Scientist: The target is the cation tolerance protein CutA from the Microgenomates group: MLIFTTATNRKQAVEIGDKLLREKTIACYNLVPIQSKYWWKGKTVEDNEILMLIKTRKENFRRVEKTILENSIYETPEVIAIKPSKVNNKYLDWLNALIDKY

The starting binder is a nanobody: QVQLVESGGGLVQPGGSLRLSCAASGSTISKFYMGWYRQAPGEQRESVASMTRKGNTNYADSVKGRFTISRDNAKNTVALQMNSLKPEDTAVYYCHAIRAMFHPKTEYWGQGTQVTVSS

A model of the two together, with the target as the first chain:
Amino acid sequence: MLIFTTATNRKQAVEIGDKLLREKTIACYNLVPIQSKYWWKGKTVEDNEILMLIKTRKENFRRVEKTILENSIYETPEVIAIKPSKVNNKYLDWLNALIDKY
Amino acid sequence: QVQLVESGGGLVQPGGSLRLSCAASGSTISKFYMGWYRQAPGEQRESVASMTRKGNTNYADSVKGRFTISRDNAKNTVALQMNSLKPEDTAVYYCHAIRAMFHPKTEYWGQGTQVTVSS
Repeated sequence: MLIFTTATNRKQAVEIGDKLLREKTIACYNLVPIQSKYWWKGKTVEDNEILMLIKTRKENFRRVEKTILENSIYETPEVIAIKPSKVNNKYLDWLNALIDKY
Repeated sequence: QVQLVESGGGLVQPGGSLRLSCAASGSTISKFYMGWYRQAPGEQRESVASMTRKGNTNYADSVKGRFTISRDNAKNTVALQMNSLKPEDTAVYYCHAIRAMFHPKTEYWGQGTQVTVSS
């Protein structure tokens, strides 16, 4: 399972990502600097954020979600899960060996 | 508009302790991600300690076990208890507050308080 979330800055992203690694609920996270544009109070707003790509199992979604919600600067962070159609076997084996289930 | 005012800085001997306080006005801090940063001469400003809205804490490796961040929502204050101080802790210490519901973010800095650790 791939989880997408955003953080306000790199420091926040690393704090969340490292906590998730210590909890063994994820195998890996990637950080991507992004520019965001969105509607807010009738106007478009632009902002710089960090996109986090989180690699885990579907059974860990609620644990990952909880850690993000409890540690994010955002009061209502996006937490979006995507099921990959295929994953190469060696990568999947590595991922499963690193994370706790339930 | 939120204002942050630090206090409690000063001169202390190595191994000593100080307690910094940050008083906030203009809004309650209960929904803010709060932090302490420091900047030594010739260095970049670095994060020292932070506390999430839910009370989870994070510390720089260089201060773990020596510094403790705390929050008092009733007094609208954040504190940094600094124990076992070292000369390397000498810096201006800044209070930091940041909040975002979703977007956009709101961010405030204090003016800073000097901490000097010297024999």

Where does it sit?

Colleague: Its CDR1 and CDR2 loops meet a helical patch around the target's Lys11, Glu15, Glu70 and Asn71. CDR3 follows the target loop from Ile73 to Thr76 and reaches strands carrying Tyr38, Trp40 and Glu49. Numbering is sequential along each chain, with no antibody scheme. All structures and binding effects here are computed, not measured.

Scientist: The first step is T52Q, in the binder's CDR2. What happens?

Colleague: It is predicted to bind worse. Thr52 hydrogen-bonds to the backbone of the target's Glu70 and rests against Asn71. With glutamine there is no reliable pose, perhaps because its longer side chain overshoots such close partners.

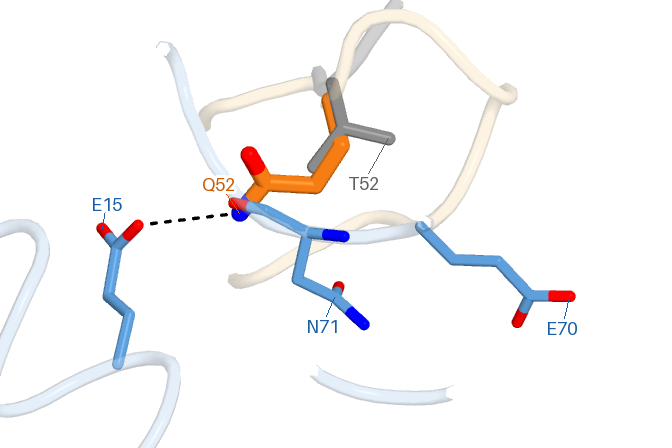
T52Q near the target's Glu15, Glu70 and Asn71, with the old side chain gray, the new one orange and target residues blue. Here and below, any dashes link polar atoms that lie close in one sampled model; some don't hold up in repeat predictions, and the text doesn't count them.

Scientist: What about Y33E/H103W/P104W, spanning CDR1 and CDR3?

Colleague: That comes out behind in the prediction, without a dependable pose. In the starting binder, Tyr33 hydrogen-bonds to the target's Lys11 and Glu15 and touches Ile73. His103 lies against Tyr38, Glu49 and Tyr74, and Pro104 against Trp40. An acid near Glu15 or two bulky tryptophans could each be responsible.

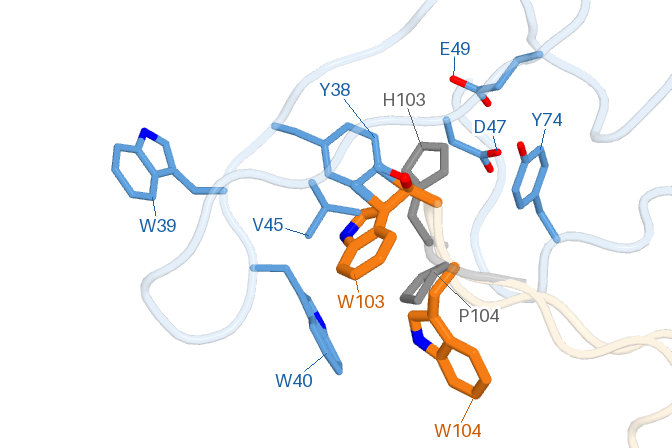
H103W/P104W near the target's Tyr38, Trp40, Glu49 and Tyr74.

Scientist: And S50K/N56K/F102M, in CDR2 and CDR3?

Colleague: The trio is predicted to destabilize the complex, and its placement is uncertain. The binder's Asn56 had a hydrogen bond to Asn71, while Ser50 and Phe102 only grazed the target. Lysine at 50 might be crowded or repelled by the target's Lys11, but no replacement is isolated.

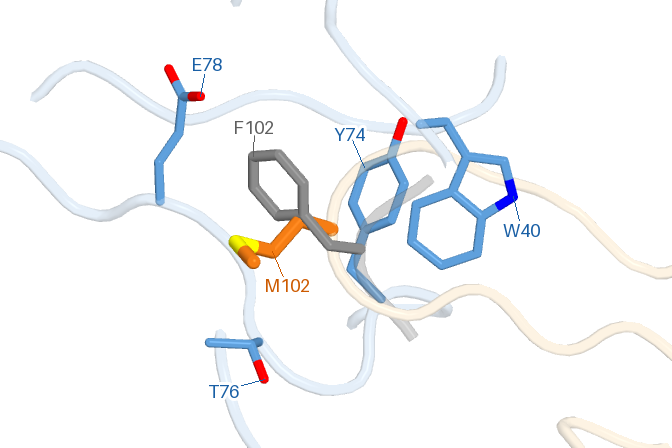
F102M near the target's Trp40, Tyr74, Thr76 and Glu78.

Scientist: How does Y33L/T52K fare?

Colleague: Binding is predicted to be worse, with no trustworthy pose. Leucine cannot make Tyr33's hydrogen bonds, and lysine puts another long side chain where Thr52 meets the target's backbone. Either could matter.

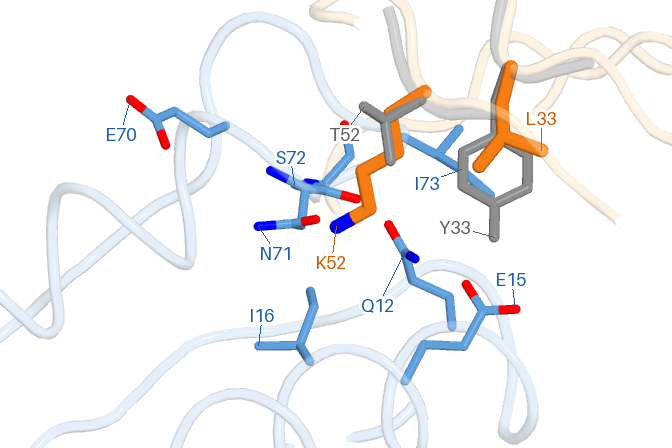
Y33L/T52K laid onto the earlier design's pose, near the target's Glu15, Glu70, Asn71 and Ile73.

Scientist: Does F102Y, in CDR3, change anything?

Colleague: Predicted binding stays about the same, so the starting design remains the current lead. Phe102 brushes the target's Tyr74, Thr76 and Glu78, and tyrosine brushes Tyr74 and Thr76. The added hydroxyl apparently finds no useful partner.

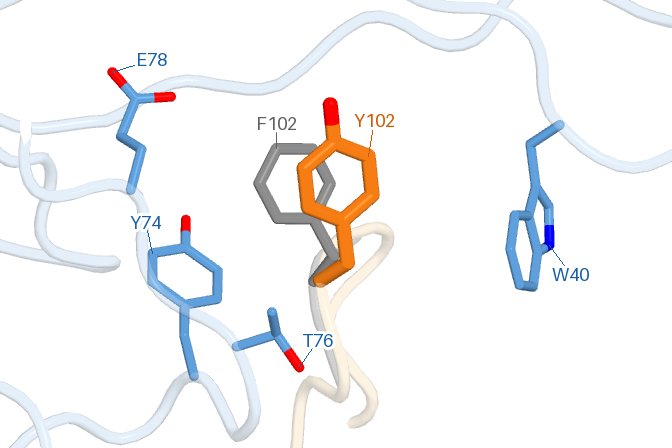
F102Y near the target's Tyr74, Thr76 and Glu78.

Scientist: Next door, what does H103D do?

Colleague: It is predicted to destabilize the complex, leaving the pose unresolved. Aspartate gives up the ring that lay against the target's Tyr38 and Tyr74. It also brings negative charge toward Glu49, which probably repels it.

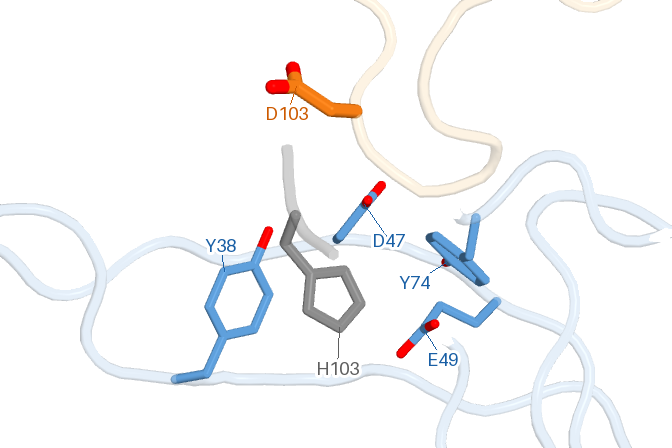
H103D laid onto the earlier design's pose, near the target's Tyr38, Asp47, Glu49 and Tyr74.

Scientist: And A100L, earlier in that loop?

Colleague: Leucine comes out behind in the prediction. Ala100 nestles against the target's Tyr74 while its backbone hydrogen-bonds to that of Glu75. The variant cannot be placed reliably, but where backbones come this close, there may be room only for a small side chain.

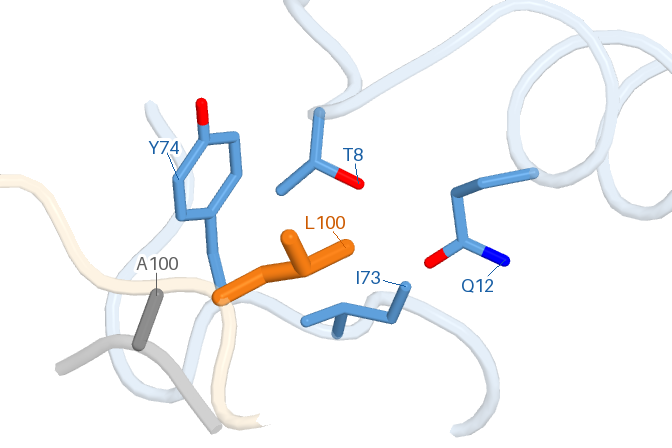
A100L laid onto the earlier design's pose, near the target's Thr8, Gln12, Ile73 and Tyr74.

Scientist: What of its neighbor, with M101N?

Colleague: The prediction is essentially unchanged, and methionine stays. Both residues touch the target's Glu75 and make backbone hydrogen bonds with Glu75 and Thr76, although the variant's His103 loses touch with Glu49. Position 101 seems to work mainly through its backbone.

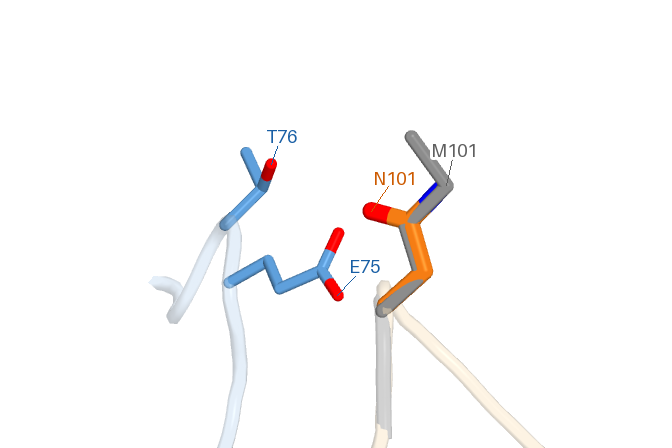
M101N near the target's Glu75 and Thr76.

Scientist: Back in CDR2, how does N58F do?

Colleague: It is predicted to bind better and becomes the current lead. Asn58 touched the target's Glu15, and phenylalanine keeps that contact while reaching Asn71. A broad ring plausibly covers more of the helical surface, since even polar side chains offer carbon atoms to lean on.

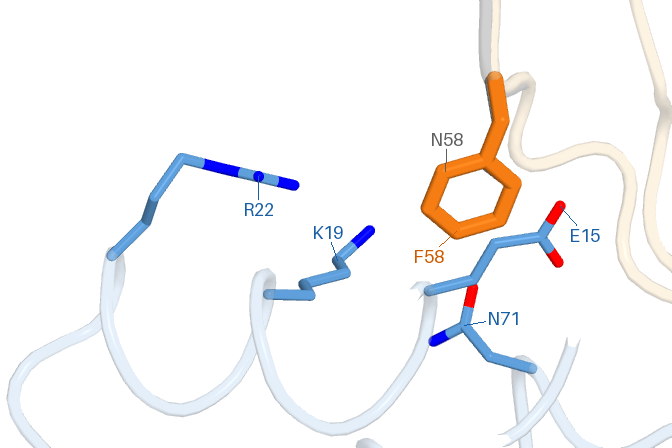
N58F near the target's Glu15, Lys19, Arg22 and Asn71.

Scientist: On that background, what about Y33P/F102G?

Colleague: The pair falls far behind in the prediction, with no credible pose. Tyr33's contacts with the target's Lys11, Glu15 and Ile73 are at stake, as is Phe102's with Thr76. Both rings go, and proline restricts the backbone while glycine loosens it, so the loops may also change shape.

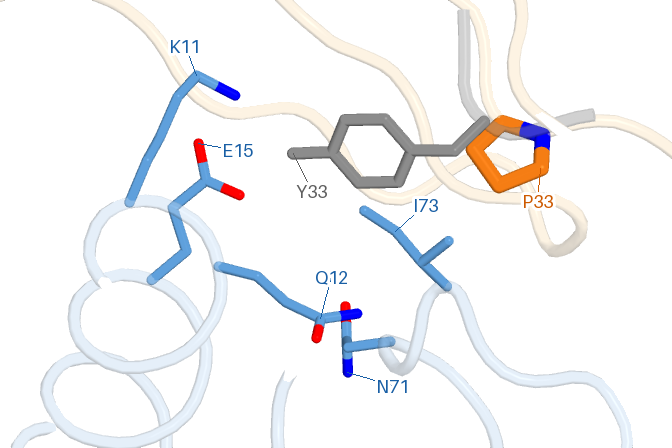
Y33P near the target's Lys11, Glu15 and Ile73.

Scientist: And Y33R/I98G, in CDR1 and CDR3?

Colleague: That is predicted to bind far worse, and no pose is convincing. The binder's Tyr33 and Ile98 both lean on the target's Ile73. Replacing them together probably strips that hydrophobic side chain of its cover.

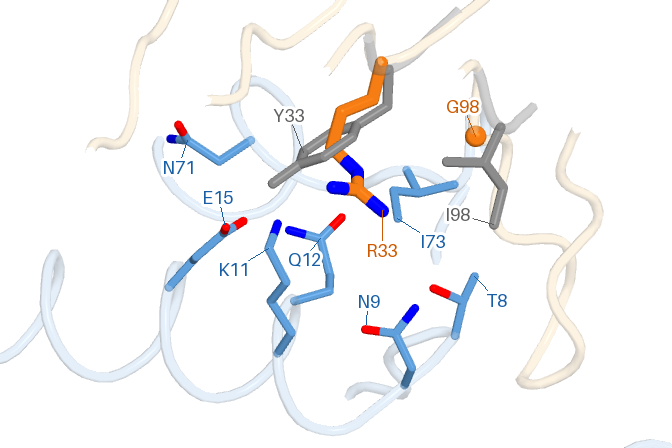
Y33R/I98G laid onto the earlier design's pose, near the target's Lys11, Glu15 and Ile73.

Scientist: What follows from N56G/H103K?

Colleague: This pair is predicted to stabilize the complex, and both are carried forward. Gly56 gives up the hydrogen bond to the target's Asn71. His103 lay against Tyr38 and Tyr74, whereas Lys103 keeps Tyr38, hydrogen-bonds to Thr6 and forms salt bridges with Glu49 and Glu78. The binder's Phe102 also gains Trp40. A positive charge reaching those acids is a plausible explanation, though glycine's share is unknown.

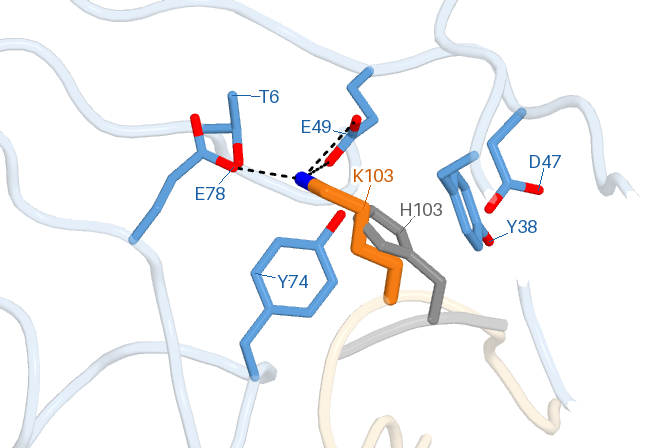
H103K near the target's Thr6, Tyr38, Glu49 and Glu78.

Scientist: How about T52Q/R99Y, in CDR2 and CDR3?

Colleague: It is predicted to destabilize the complex greatly, leaving no reliable pose. Thr52 was touching the target's Asn71, and Arg99 had a salt bridge to Glu75. Glutamine already fared poorly alone, so the drop need not reflect that bridge.

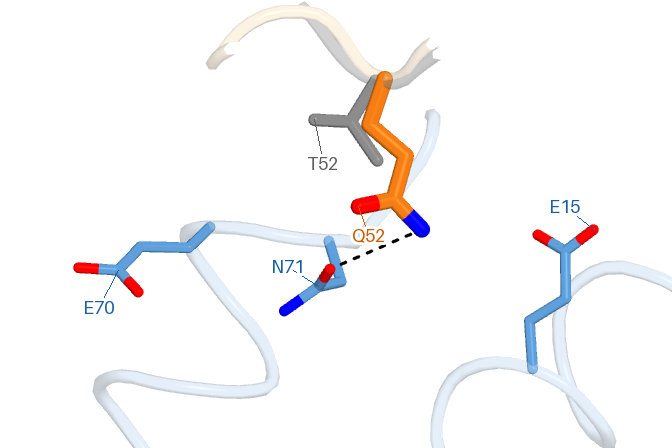
T52Q near the target's Glu15, Glu70 and Asn71.

Scientist: And Y33W/K103L?

Colleague: Predicted binding is far worse, and the placement is doubtful. Leucine cannot reproduce Lys103's salt bridges or its hydrogen bond to the target's Thr6. Tryptophan keeps position 33 aromatic but is larger and lacks the hydroxyl. Their effects cannot be separated.

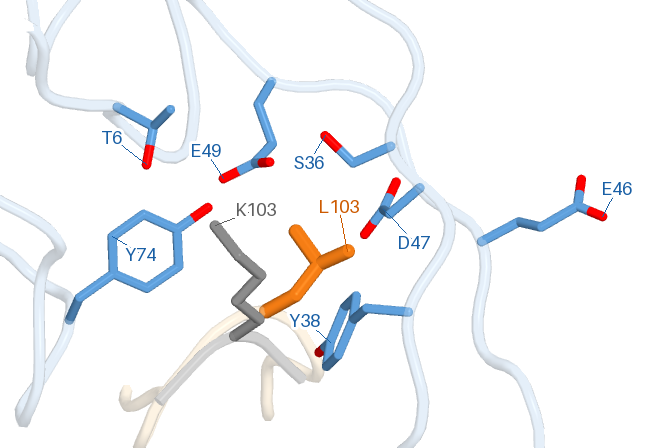
K103L near the target's Thr6, Tyr38, Glu49 and Tyr74.

Scientist: What does F32Y/M101P/E107H bring, across CDR1 and CDR3?

Colleague: It comes out ahead in the prediction and is now the current lead. Positions 32 and 107 have no steady target contact before or after. Pro101, lacking an amide hydrogen, loses methionine's backbone bond to the target's Glu75 but still bonds to Thr76.

Elsewhere, the binder's Thr52 regains its bond to Glu70's backbone, Arg53 trades Leu69's backbone for Ile73's, and Ala100 reaches Ile73. Hydrogen bonds from Tyr33 to Lys11 and Ser50 to Glu15 disappear. Proline may hold CDR3 in a suitable shape, but the credit belongs to the set.

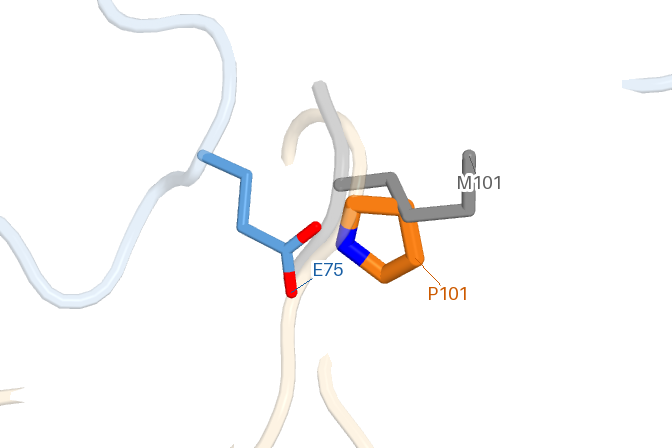
M101P beside the target's Glu75.

Scientist: Then what about T52S/R99D?

Colleague: The pair is predicted to bind better, and both are kept. Ser52 preserves threonine's bond to the target's Glu70 backbone and its contact with Asn71. Asp99 abandons the Glu75 salt bridge and has no steady partner. The binder's Tyr33 gains Ser72 but loses its bond to Glu15, Pro101 gains Trp40, and Ser47 and Ser50 lose their links to Lys11. These contacts don't clearly explain the gain, but the salt bridge appears dispensable.

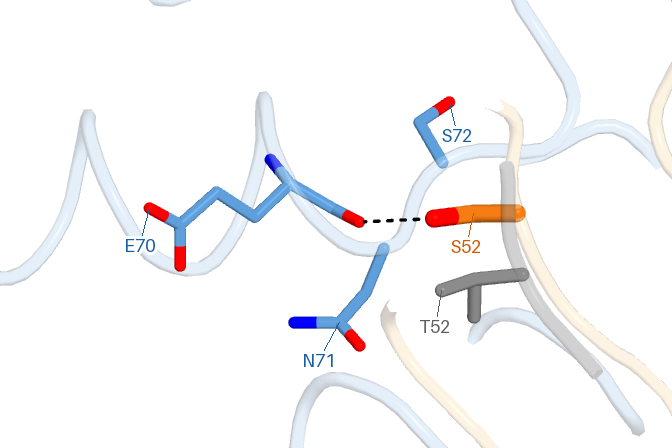
T52S near the target's Glu70, Asn71 and Ser72.

Scientist: How does S52G/A100S/P101E compare?

Colleague: It comes out behind in the prediction. Gly52 loses serine's hydrogen bond and only skims the target's Glu70. Ser100 keeps alanine's contacts. Glu101 still bonds to Thr76 but loses proline's contact with Trp40, while the binder's Phe102 shifts from Tyr38 to Thr76. The losses at 52 and 101 are the likelier causes.

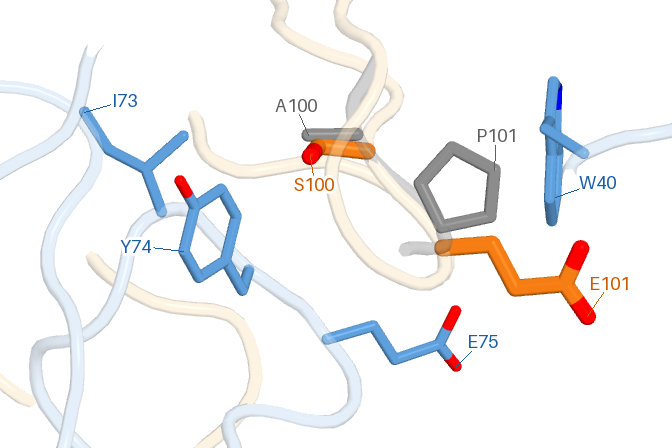
A100S/P101E near the target's Trp40, Ile73, Tyr74 and Glu75.

Scientist: And S52T/K103H, restoring two starting residues?

Colleague: Together they are predicted to bind far worse. Thr52 keeps serine's contacts. His103 touches the target's Tyr38 and hydrogen-bonds to it, Glu49 and Glu78, but lacks lysine's salt bridges and its contacts with Thr6 and Tyr74. The binder's Tyr33, Pro101 and Phe102 also lose interactions, though Phe102 gains Thr76 and Lys105 pairs with Asp47. A mostly neutral histidine probably satisfies the glutamates less well, but threonine may contribute too.

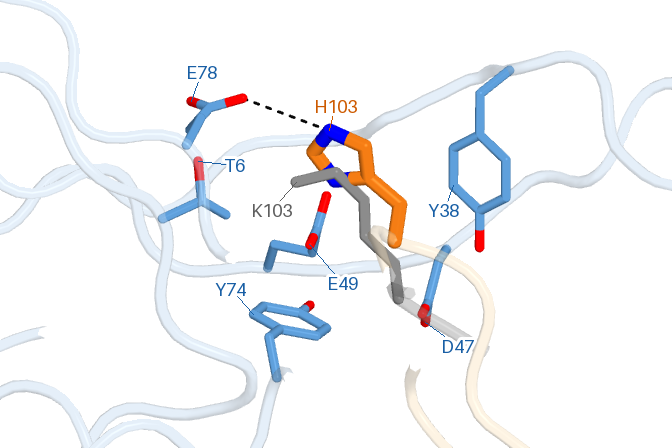
K103H near the target's Thr6, Tyr38, Glu49 and Glu78.

Scientist: What happens with Y33A/R53W, in CDR1 and CDR2?

Colleague: This is predicted to destabilize the complex substantially. Ala33 still touches the target's Ile73 but no longer Ser72. Trp53 keeps arginine's contact with Glu75 and its bond to Tyr74's backbone, but loses the bond to Ile73's. Both loosen the hold on the same loop, and losing a positive charge near Glu75 may add to that.

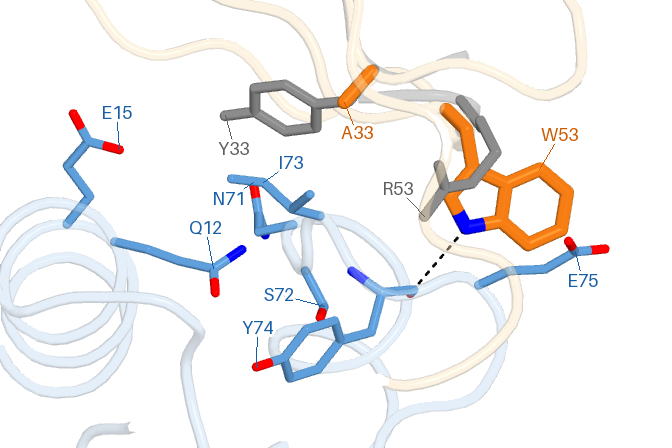
Y33A/R53W near the target's Ser72, Ile73, Tyr74 and Glu75.

Scientist: So which design is best overall?

Colleague: The one carrying F32Y/T52S/N56G/N58F/R99D/M101P/H103K/E107H. It is predicted to bind far better than the start, with a confidently modelled interface.

Its sequence is: QVQLVESGGGLVQPGGSLRLSCAASGSTISKYYMGWYRQAPGEQRESVASMSRKGGTFYADSVKGRFTISRDNAKNTVALQMNSLKPEDTAVYYCHAIDAPFKPKTHYWGQGTQVTVSS

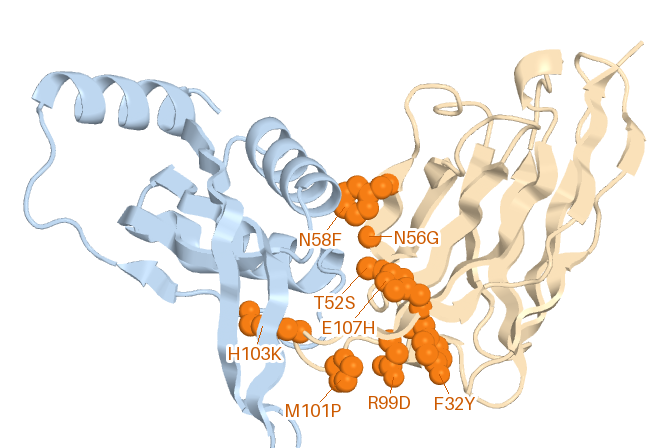
The whole final complex, with the target pale blue, the binder pale orange and side chains that differ from the start as orange spheres.

Scientist: What does this target want from a binder?

Colleague: The predictions favor a close fit along the target's Glu70 to Thr76, with many hydrogen bonds to its backbone. On the binder, that means a small hydroxyl side chain at 52, arginine at 53, a small residue at 100 and a backbone at 101 that reaches Thr76, as proline's does. Tyr33 and Ile98 cover the target's Ile73. Every variant replacing Tyr33 fell behind, though always with other replacements present.

On one flank, the predictions favor an aromatic ring at the binder's position 58, against the target's Glu15, Lys19 and Asn71. On the other, they favor lysine at 103, reaching Glu49, Glu78 and Thr6, while the binder's Pro101, Phe102 and Pro104 cover the aromatic patch of Tyr38 and Trp40.

They argue against long side chains at 52, bulk at 100 and an acid at 103, and less directly against uncharged residues at 103 or stripping the cover from the target's Ile73.